# Tuning a nanobody against Imm1

The target is the immunity protein Imm1 from Planctomycetaceae: MEQMFLIMLPGNGYKAEKLRVAKLSLSEARSIVEKLTGEFCEGIYANLFDDNEDYVNILGGHEGKYVCTYNTLMEGSLFVYRPGCSTMSPKDERVSINESDYYPPEVIVDAETAAQLLYEFIRQGNIPDGFNWHE

The starting nanobody, numbered sequentially rather than by an antibody scheme: QVQLQESGGGLVQPGGSLRLSCAASGSIGLVVREGWYRQAPGKQREQVATIHDEDFIEYADSVKGRFTISRDNAKNTVYLQMNSLKPEDTAVYYCNARFIGGNVKAYESWGQGTQVTVSS

Computed backbone of the complex, before any changes:
Amino acid sequence: MEQMFLIMLPGNGYKAEKLRVAKLSLSEARSIVEKLTGEFCEGIYANLFDDNEDYVNILGGHEGKYVCTYNTLMEGSLFVYRPGCSTMSPKDERVSINESDYYPPEVIVDAETAAQLLYEFIRQGNIPDGFNWHE
Amino acid sequence: QVQLQESGGGLVQPGGSLRLSCAASGSIGLVVREGWYRQAPGKQREQVATIHDEDFIEYADSVKGRFTISRDNAKNTVYLQMNSLKPEDTAVYYCNARFIGGNVKAYESWGQGTQVTVSS
Repeated sequence: MEQMFLIMLPGNGYKAEKLRVAKLSLSEARSIVEKLTGEFCEGIYANLFDDNEDYVNILGGHEGKYVCTYNTLMEGSLFVYRPGCSTMSPKDERVSINESDYYPPEVIVDAETAAQLLYEFIRQGNIPDGFNWHE
Repeated sequence: QVQLQESGGGLVQPGGSLRLSCAASGSIGLVVREGWYRQAPGKQREQVATIHDEDFIEYADSVKGRFTISRDNAKNTVYLQMNSLKPEDTAVYYCNARFIGGNVKAYESWGQGTQVTVSS
């Protein structure tokens, strides 16, 4: 039985592009992530089956800066941290990832990392190994 | 965030029809999916129908061909048209929806439920 993922791409309301895929290549994941430019769309949402409580967000895109999270519906989030980091800096050191949102530099990653996360999530269907996950 | 309000339940004879409505209000952002669930006394809540978009709708086997889920985006309202009703359809029907709010966070809302009773 083929498992399906929902990817909701940058957009607005019901007009957001929706992709339903059983698999995704890394180059396709990169293309999707790079559609997120940090202007009028807040981010990418992806989950396994529409009823699954777990989902991935990829936020940002301004100047190639992204924040990636793994979430459980109505619970807390785990962030992908840069290697060697596990805690967030004080608020006054936050970096813009879009015109309205700021995050600590420890959770700012590049498009390659964001694309790898999306690729691995679609391939595995749960929290991917090989990322530096912390609260 | 988003409040859901069901309406349209009631008492109907076997073979009859009802249309349930679920109106969404509040800060309605990006909708992931909407659906109807039901719970009969002494039973677990079960999925009845889910609409993910116009091209992807799921029905429980027990209601296929009799029930139709649809959405009016201008009114932020989801409908469940229930035809050829049977006593086994007697339950409280709940509207549920998954939304994406600020920072692309997902959440679910449930309505309060509306009673559907099918009996002679």

Every structure here is predicted, and every effect comes from comparing computed interfaces, not from measurement.

## 1. Position 104

The first candidate changes V to W at position 104, in the binder's CDR3 loop. The valine rests against target E42, G43, Y45, N57 and L59, with a backbone hydrogen bond to N57.

The change is expected to help. Tryptophan keeps those contacts and adds target I44, probably covering more of the strand surface. This candidate becomes the incumbent, the design that further changes build on.

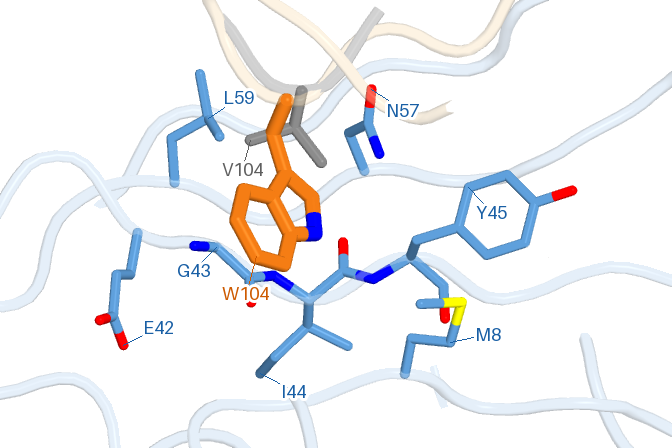
V (gray) to W (orange) at position 104, with target residues including G43, I44, Y45 and L59 in blue. Throughout, dashed lines are the polar contacts of just the one model drawn; the text counts only contacts that most of the models share.

## 2. Positions 31, 58 and 103

Next come V to R at position 31, E to I at 58 and N to G at 103. Binder V31 hydrogen-bonds through its backbone to target K18, E58 has no stable partner, and N103 grazes target N57, L59 and D101.

Together they are expected to help, and all three are kept. The new residues add no contacts, but binder H52 gains a hydrogen bond to target D50, and binder R98 to target N47. The benefit may be indirect, and no single change can claim it.

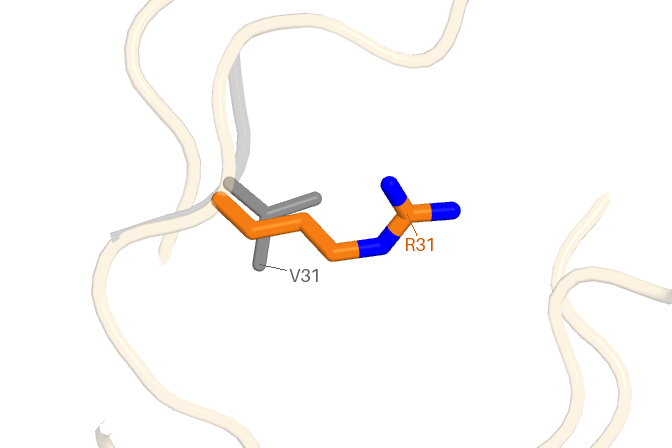
V to R at position 31, with no target residue near enough to draw.

## 3. Position 30

In CDR1, L to Y at position 30 replaces a leucine lying against target A16.

This is expected to hurt. Tyrosine reaches target Y14 and K15 as well, but binder H52 and R98 lose hydrogen bonds to target D50 and D51, respectively. In this pose, the extra contact seems to come at a cost elsewhere.

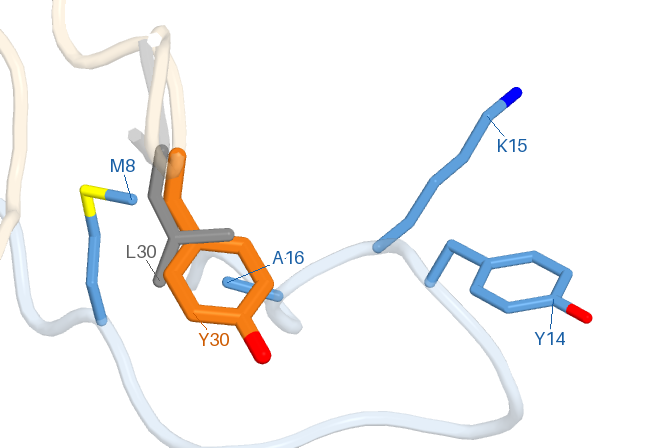
L to Y at position 30, beside target M8, Y14, K15 and A16.

## 4. Positions 56, 100 and 106

This candidate combines F to W at position 56, I to L at 100 and A to F at 106. Binder F56 touches target R20, I100 sits on target M8 and Y45, and A106 meets target Y45 and Y55.

The set is expected to hurt badly. No reliable pose emerges, so contacts cannot explain why. Crowding at the small A106 site is one possibility.

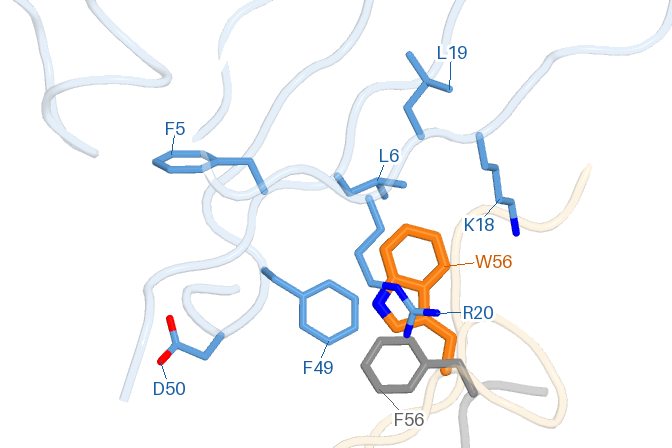
F to W at position 56, near target L6, R20, F49 and D50.

## 5. Positions 98, 100 and 103

The changes are R to N at position 98, I to V at 100 and G to L at 103. Binder R98 hydrogen-bonds to target Y45, N47 and the backbone of D51 and N52. Binder I100 covers target M8 and Y45, while G103 skims target N57 and L59.

They are expected to hurt a great deal. The valine keeps its partners and the leucine makes only glancing contact, but the asparagine reaches just target N52. Losing arginine's long reach is a plausible cause.

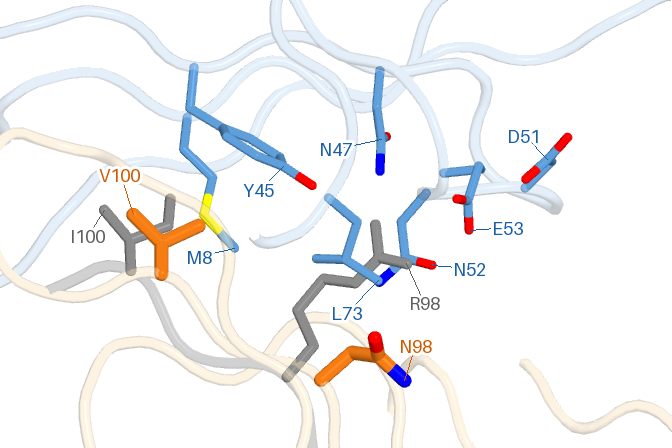
R to N at position 98 and I to V at 100, with target M8, Y45, N47 and N52.

## 6. Positions 56, 100 and 103

Here F to L at position 56 joins I to L at 100 and G to S at 103. On the target, the phenylalanine contacts R20, the isoleucine M8 and Y45, and the glycine, faintly, N57 and L59.

The combination is expected to hurt. The binder shifts, its L56 settles on target F49, and its R31, V32 and H52 lose backbone hydrogen bonds to target K18. The new contacts apparently do not make up for that.

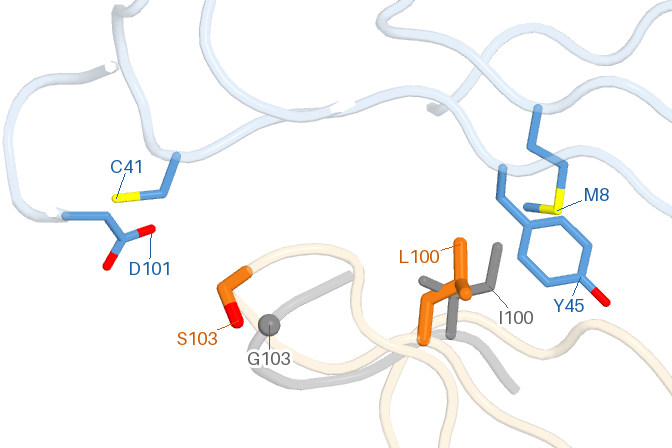
I to L at position 100 and G to S at 103, with target M8, C41, Y45 and D101.

## 7. Positions 53, 100 and 107

This candidate makes D to N at position 53, I to F at 100 and Y to N at 107. Binder D53 forms salt bridges with target K18 and R20, I100 lies on target M8 and Y45, and Y107 brushes target L73.

These changes are expected to hurt severely, leaving no trustworthy pose to inspect. Removing the charge that faces a basic patch could be responsible, as could the bulkier ring at 100.

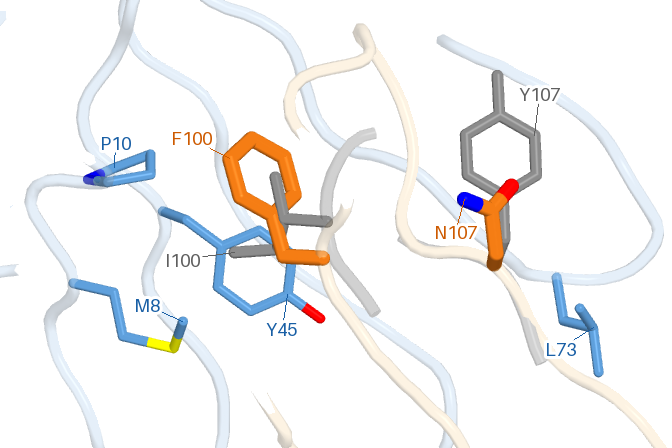
I to F at position 100 and Y to N at 107, near target M8, P10, Y45 and L73.

## 8. Position 105

K to R at position 105 replaces a lysine that hydrogen-bonds to target S77.

The swap is expected to make little difference, so the incumbent stays. Arginine keeps that bond and also reaches the backbone of target E75. An added hydrogen bond may gain little when water could satisfy the same groups.

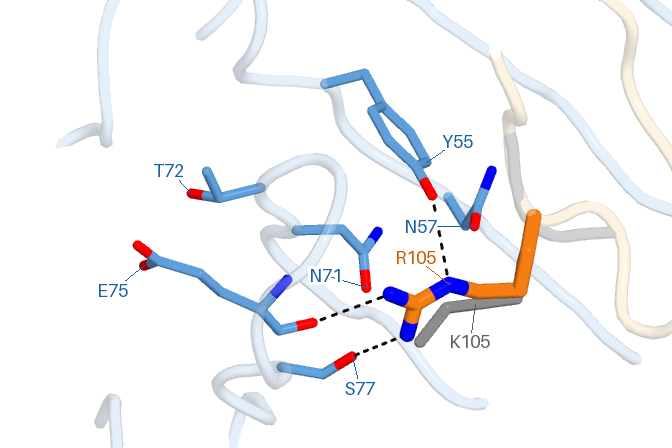
K to R at position 105, with target N71, E75 and S77.

## 9. Position 108

E to L at position 108 alters a glutamate resting against target L73.

This single change is expected to hurt greatly. Leucine still touches target L73, but binder H52 loses target D50, and binder R98 loses its bond to target N47. The local contact does not explain the penalty, which may arise from disturbing the nearby polar network.

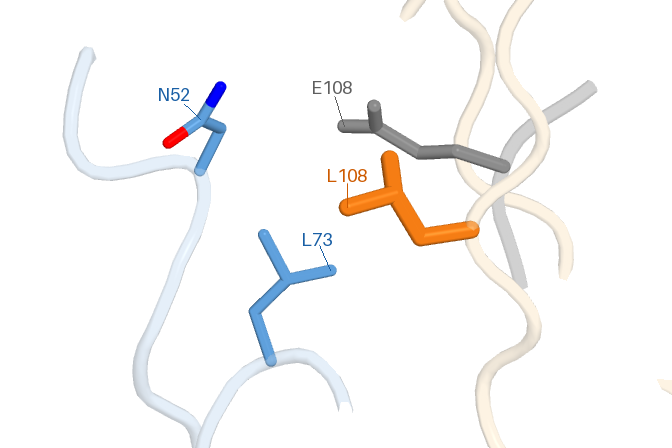
E to L at position 108, beside target N52 and L73.

## 10. Positions 32, 53 and 105

Now V to W at position 32 comes with D to W at 53 and K to H at 105. Binder V32 sits against target M8 and Y45, D53 pairs with target K18 and R20, and K105 bonds to target S77.

The trio is expected to hurt heavily, and the binder cannot be placed with confidence. Large rings may fit poorly where a compact side chain and a charged one sat, though no contacts confirm this.

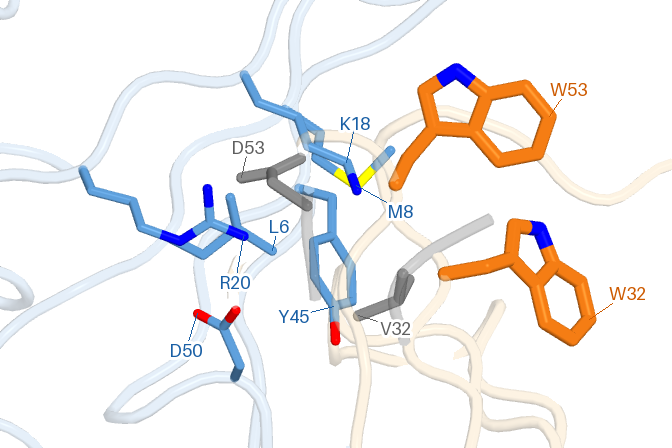
D to W at position 53 and V to W at 32, overlaid on the incumbent's pose near target M8, K18, R20 and Y45.

## 11. Positions 56, 103 and 107

This candidate adds charges: F to D at position 56, G to R at 103 and Y to E at 107. Binder F56 leans on target R20, G103 grazes target N57 and L59, and Y107 grazes target L73.

It is expected to hurt considerably. Binder D56 forms a salt bridge with target R20, but binder D53 loses its own, and binder H52 lets go of target D50. The new bridge seems merely to displace an existing one.

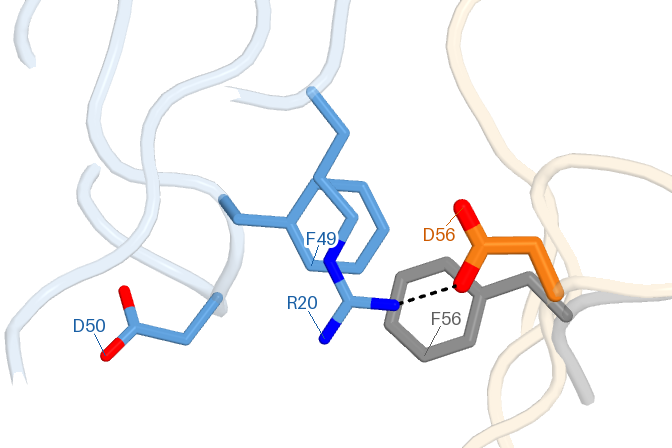
F to D at position 56, with target R20, F49 and D50.

## 12. Positions 33, 98 and 105

The changes are R to K at position 33, R to K at 98 and K to E at 105. Binder R33 lightly touches target D50 and D51, R98 bonds to target Y45, N47, D51 and N52, and K105 to target S77.

Together they are expected to hurt a lot. Both new lysines settle on target N52, and the bonds to target Y45, N47, D51 and S77 disappear. Charge alone may be insufficient at 98, since lysine lacks arginine's broad, flat array of hydrogen-bond donors.

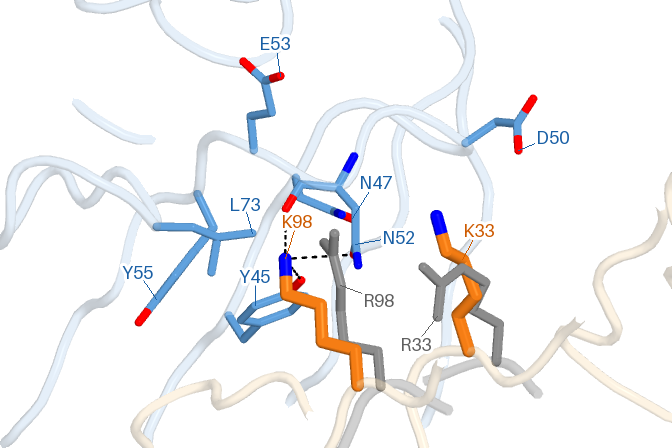
R to K at positions 98 and 33, near target Y45, N47, D50 and N52.

## 13. Positions 33, 98 and 104

Next are R to Y at position 33, R to W at 98 and W to M at 104. Binder R33 skims target D50 and D51, R98 bonds to target Y45, N47 and the adjoining loop, and W104 covers target E42 through Y45 and L59.

This set is expected to hurt markedly. Tryptophan at 98 touches target N52 and L73 without arginine's hydrogen bonds, and methionine covers only target G43 and L59. Either loss could matter.

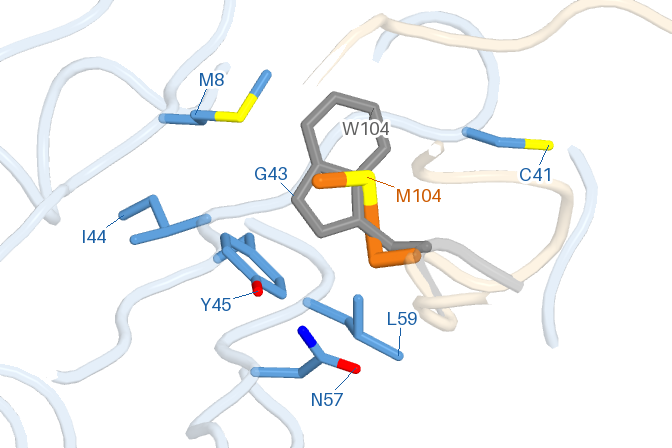
W to M at position 104, with target G43, I44, Y45, N57 and L59.

## 14. Position 30

L to T at position 30 puts a smaller, more polar residue where leucine meets target A16.

Threonine is expected to hurt. It scarcely reaches target M8 and A16, and binder R98 loses hold of target D51. It is probably too short to replace the leucine's packing.

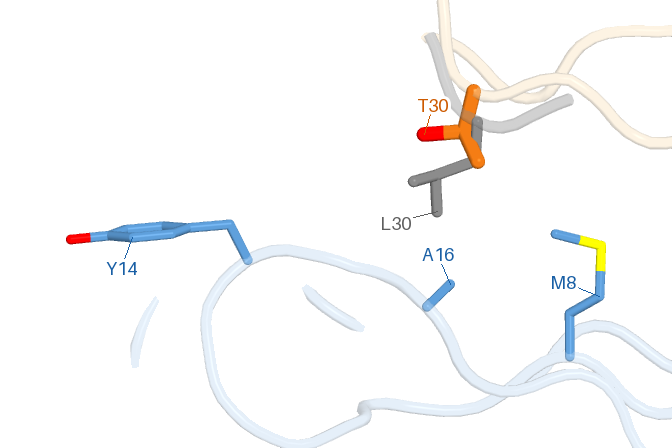
L to T at position 30, beside target M8, Y14 and A16.

## 15. Positions 30, 101 and 104

This candidate combines L to Y at position 30, G to V at 101 and W to G at 104. Binder L30 touches target A16, G101 has no lasting contact, and W104 spreads over target E42 through Y45 and L59.

The combination is expected to help, and it becomes the incumbent. The pose shifts: binder G104 pairs backbone to backbone with target G43 and Y45, V101 brushes target C41, and Y30 lies on target M8 and bonds to target K18. Binder Y37 gains target E53 and L73, while backbone bonds to target K18 are lost.

Removing the large ring may let the loop lie closer to the target strand. The shift could also explain why the tyrosine that hurts alone is accommodated here, though the contributions cannot be separated.

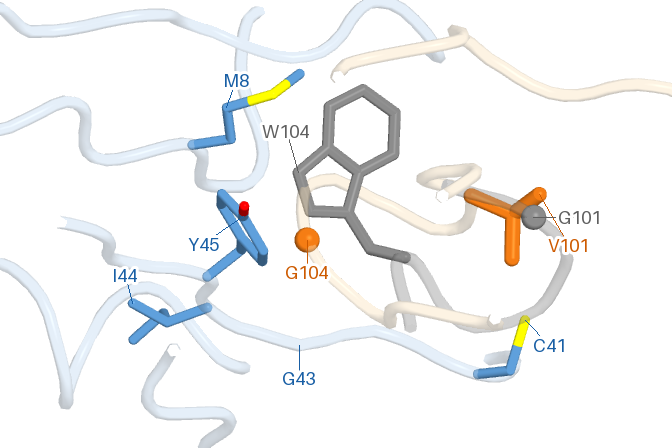
W to G at position 104 and G to V at 101, with the old binder overlaid on the new pose near target C41, G43 and Y45.

## 16. Position 56

F to W at position 56 changes a CDR2 residue that now rests on target F49 and D50.

Tryptophan is expected to help, and it is carried forward. It stays against target F49 and hydrogen-bonds to that residue's backbone, while binder R33 gains bonds to target N52. The ring NH, which phenylalanine lacks, is a likely reason. Candidate 4 includes the same change, but with other changes and a different incumbent.

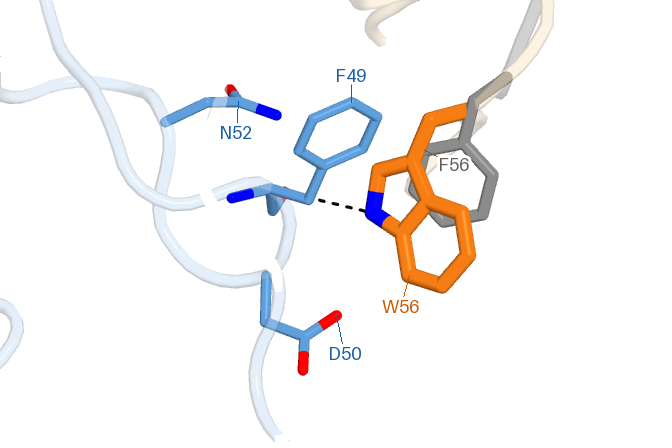
F to W at position 56, with target F49, D50 and N52.

## 17. Position 33

R to Y at position 33 replaces an arginine that now hydrogen-bonds to target N52 and forms a salt bridge with target E53.

On its own, this is expected to hurt sharply. Tyrosine only rests against target N52, suggesting that this acidic loop favors arginine's charge and hydrogen bonding.

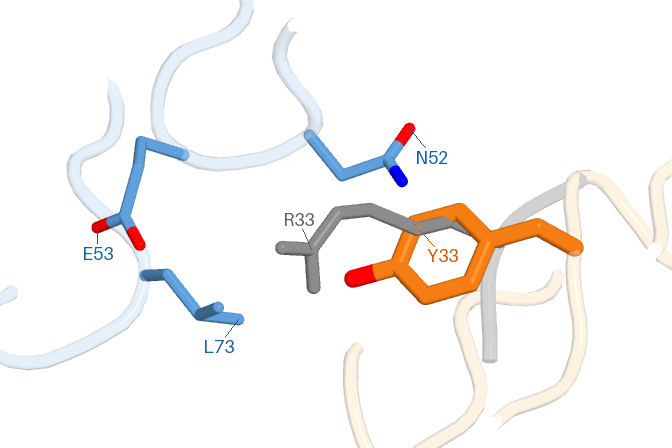
R to Y at position 33, near target N52, E53 and L73.

## 18. Positions 33, 52 and 102

R to Y at position 33 returns with H to Y at 52 and G to R at 102. Binder R33 holds target N52 and E53, H52 bonds to target N47 amid L6, F49 and N52, and G102 grazes target C41.

The result is expected to hurt substantially. The pose moves, the salt bridge to target E53 and the bond to target N47 vanish, and binder Y30 leaves target M8 and K18. The added changes apparently cannot compensate for losing binder R33.

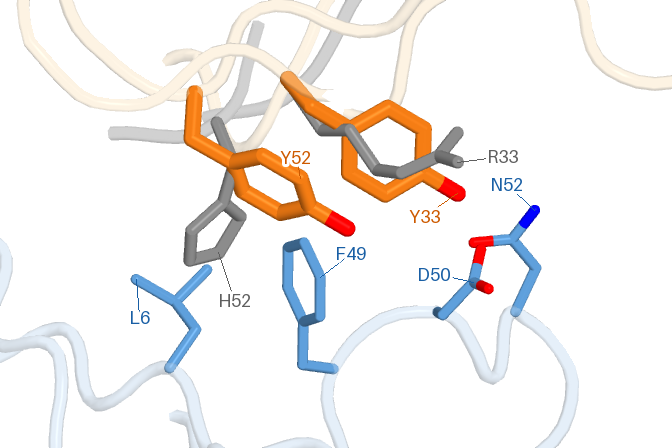
H to Y at position 52 and R to Y at 33, with the old binder overlaid on the new pose near target L6, F49, D50 and N52.

## What Imm1 wants from a binder

Candidate 16 is the best overall, with a confidently predicted interface expected to be far better than the starting one. It carries Y30, R31, W56, I58, V101, G103 and G104 in place of the original residues.

Its sequence: QVQLQESGGGLVQPGGSLRLSCAASGSIGYRVREGWYRQAPGKQREQVATIHDEDWIIYADSVKGRFTISRDNAKNTVYLQMNSLKPEDTAVYYCNARFIVGGGKAYESWGQGTQVTVSS

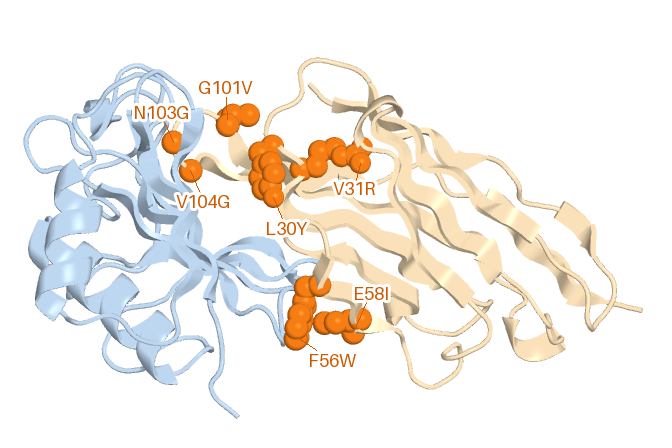
The final complex, with the target pale blue, the binder pale orange and side chains that differ from the start as orange spheres.

The predictions favor a polar grip on the target's N47 to E53 stretch. That means arginine at binder positions 33 and 98, histidine at 52, and a tryptophan at 56 that both packs and donates a hydrogen bond. An acidic residue at binder 53 complements target K18 and R20. Of these positions, only 33 and 56 are tested singly.

Along the target's strands, the favored pose uses glycines at binder 103 and 104 for backbone hydrogen bonds to target L9 and N57. Compact hydrophobic residues at binder 32, 100 and 106 surround target Y45, and binder Y30 covers target M8 and K18. Binder Y37, E108 and W110 gather around target L73.

The predictions disfavor replacing the key arginines or putting leucine at 108. Combinations that neutralize binder D53 or put large rings at 32, 100 or 106 also fare poorly. Preferences at 30 and 104 appear to depend on the pose, so a change is best judged alongside the rest of the interface.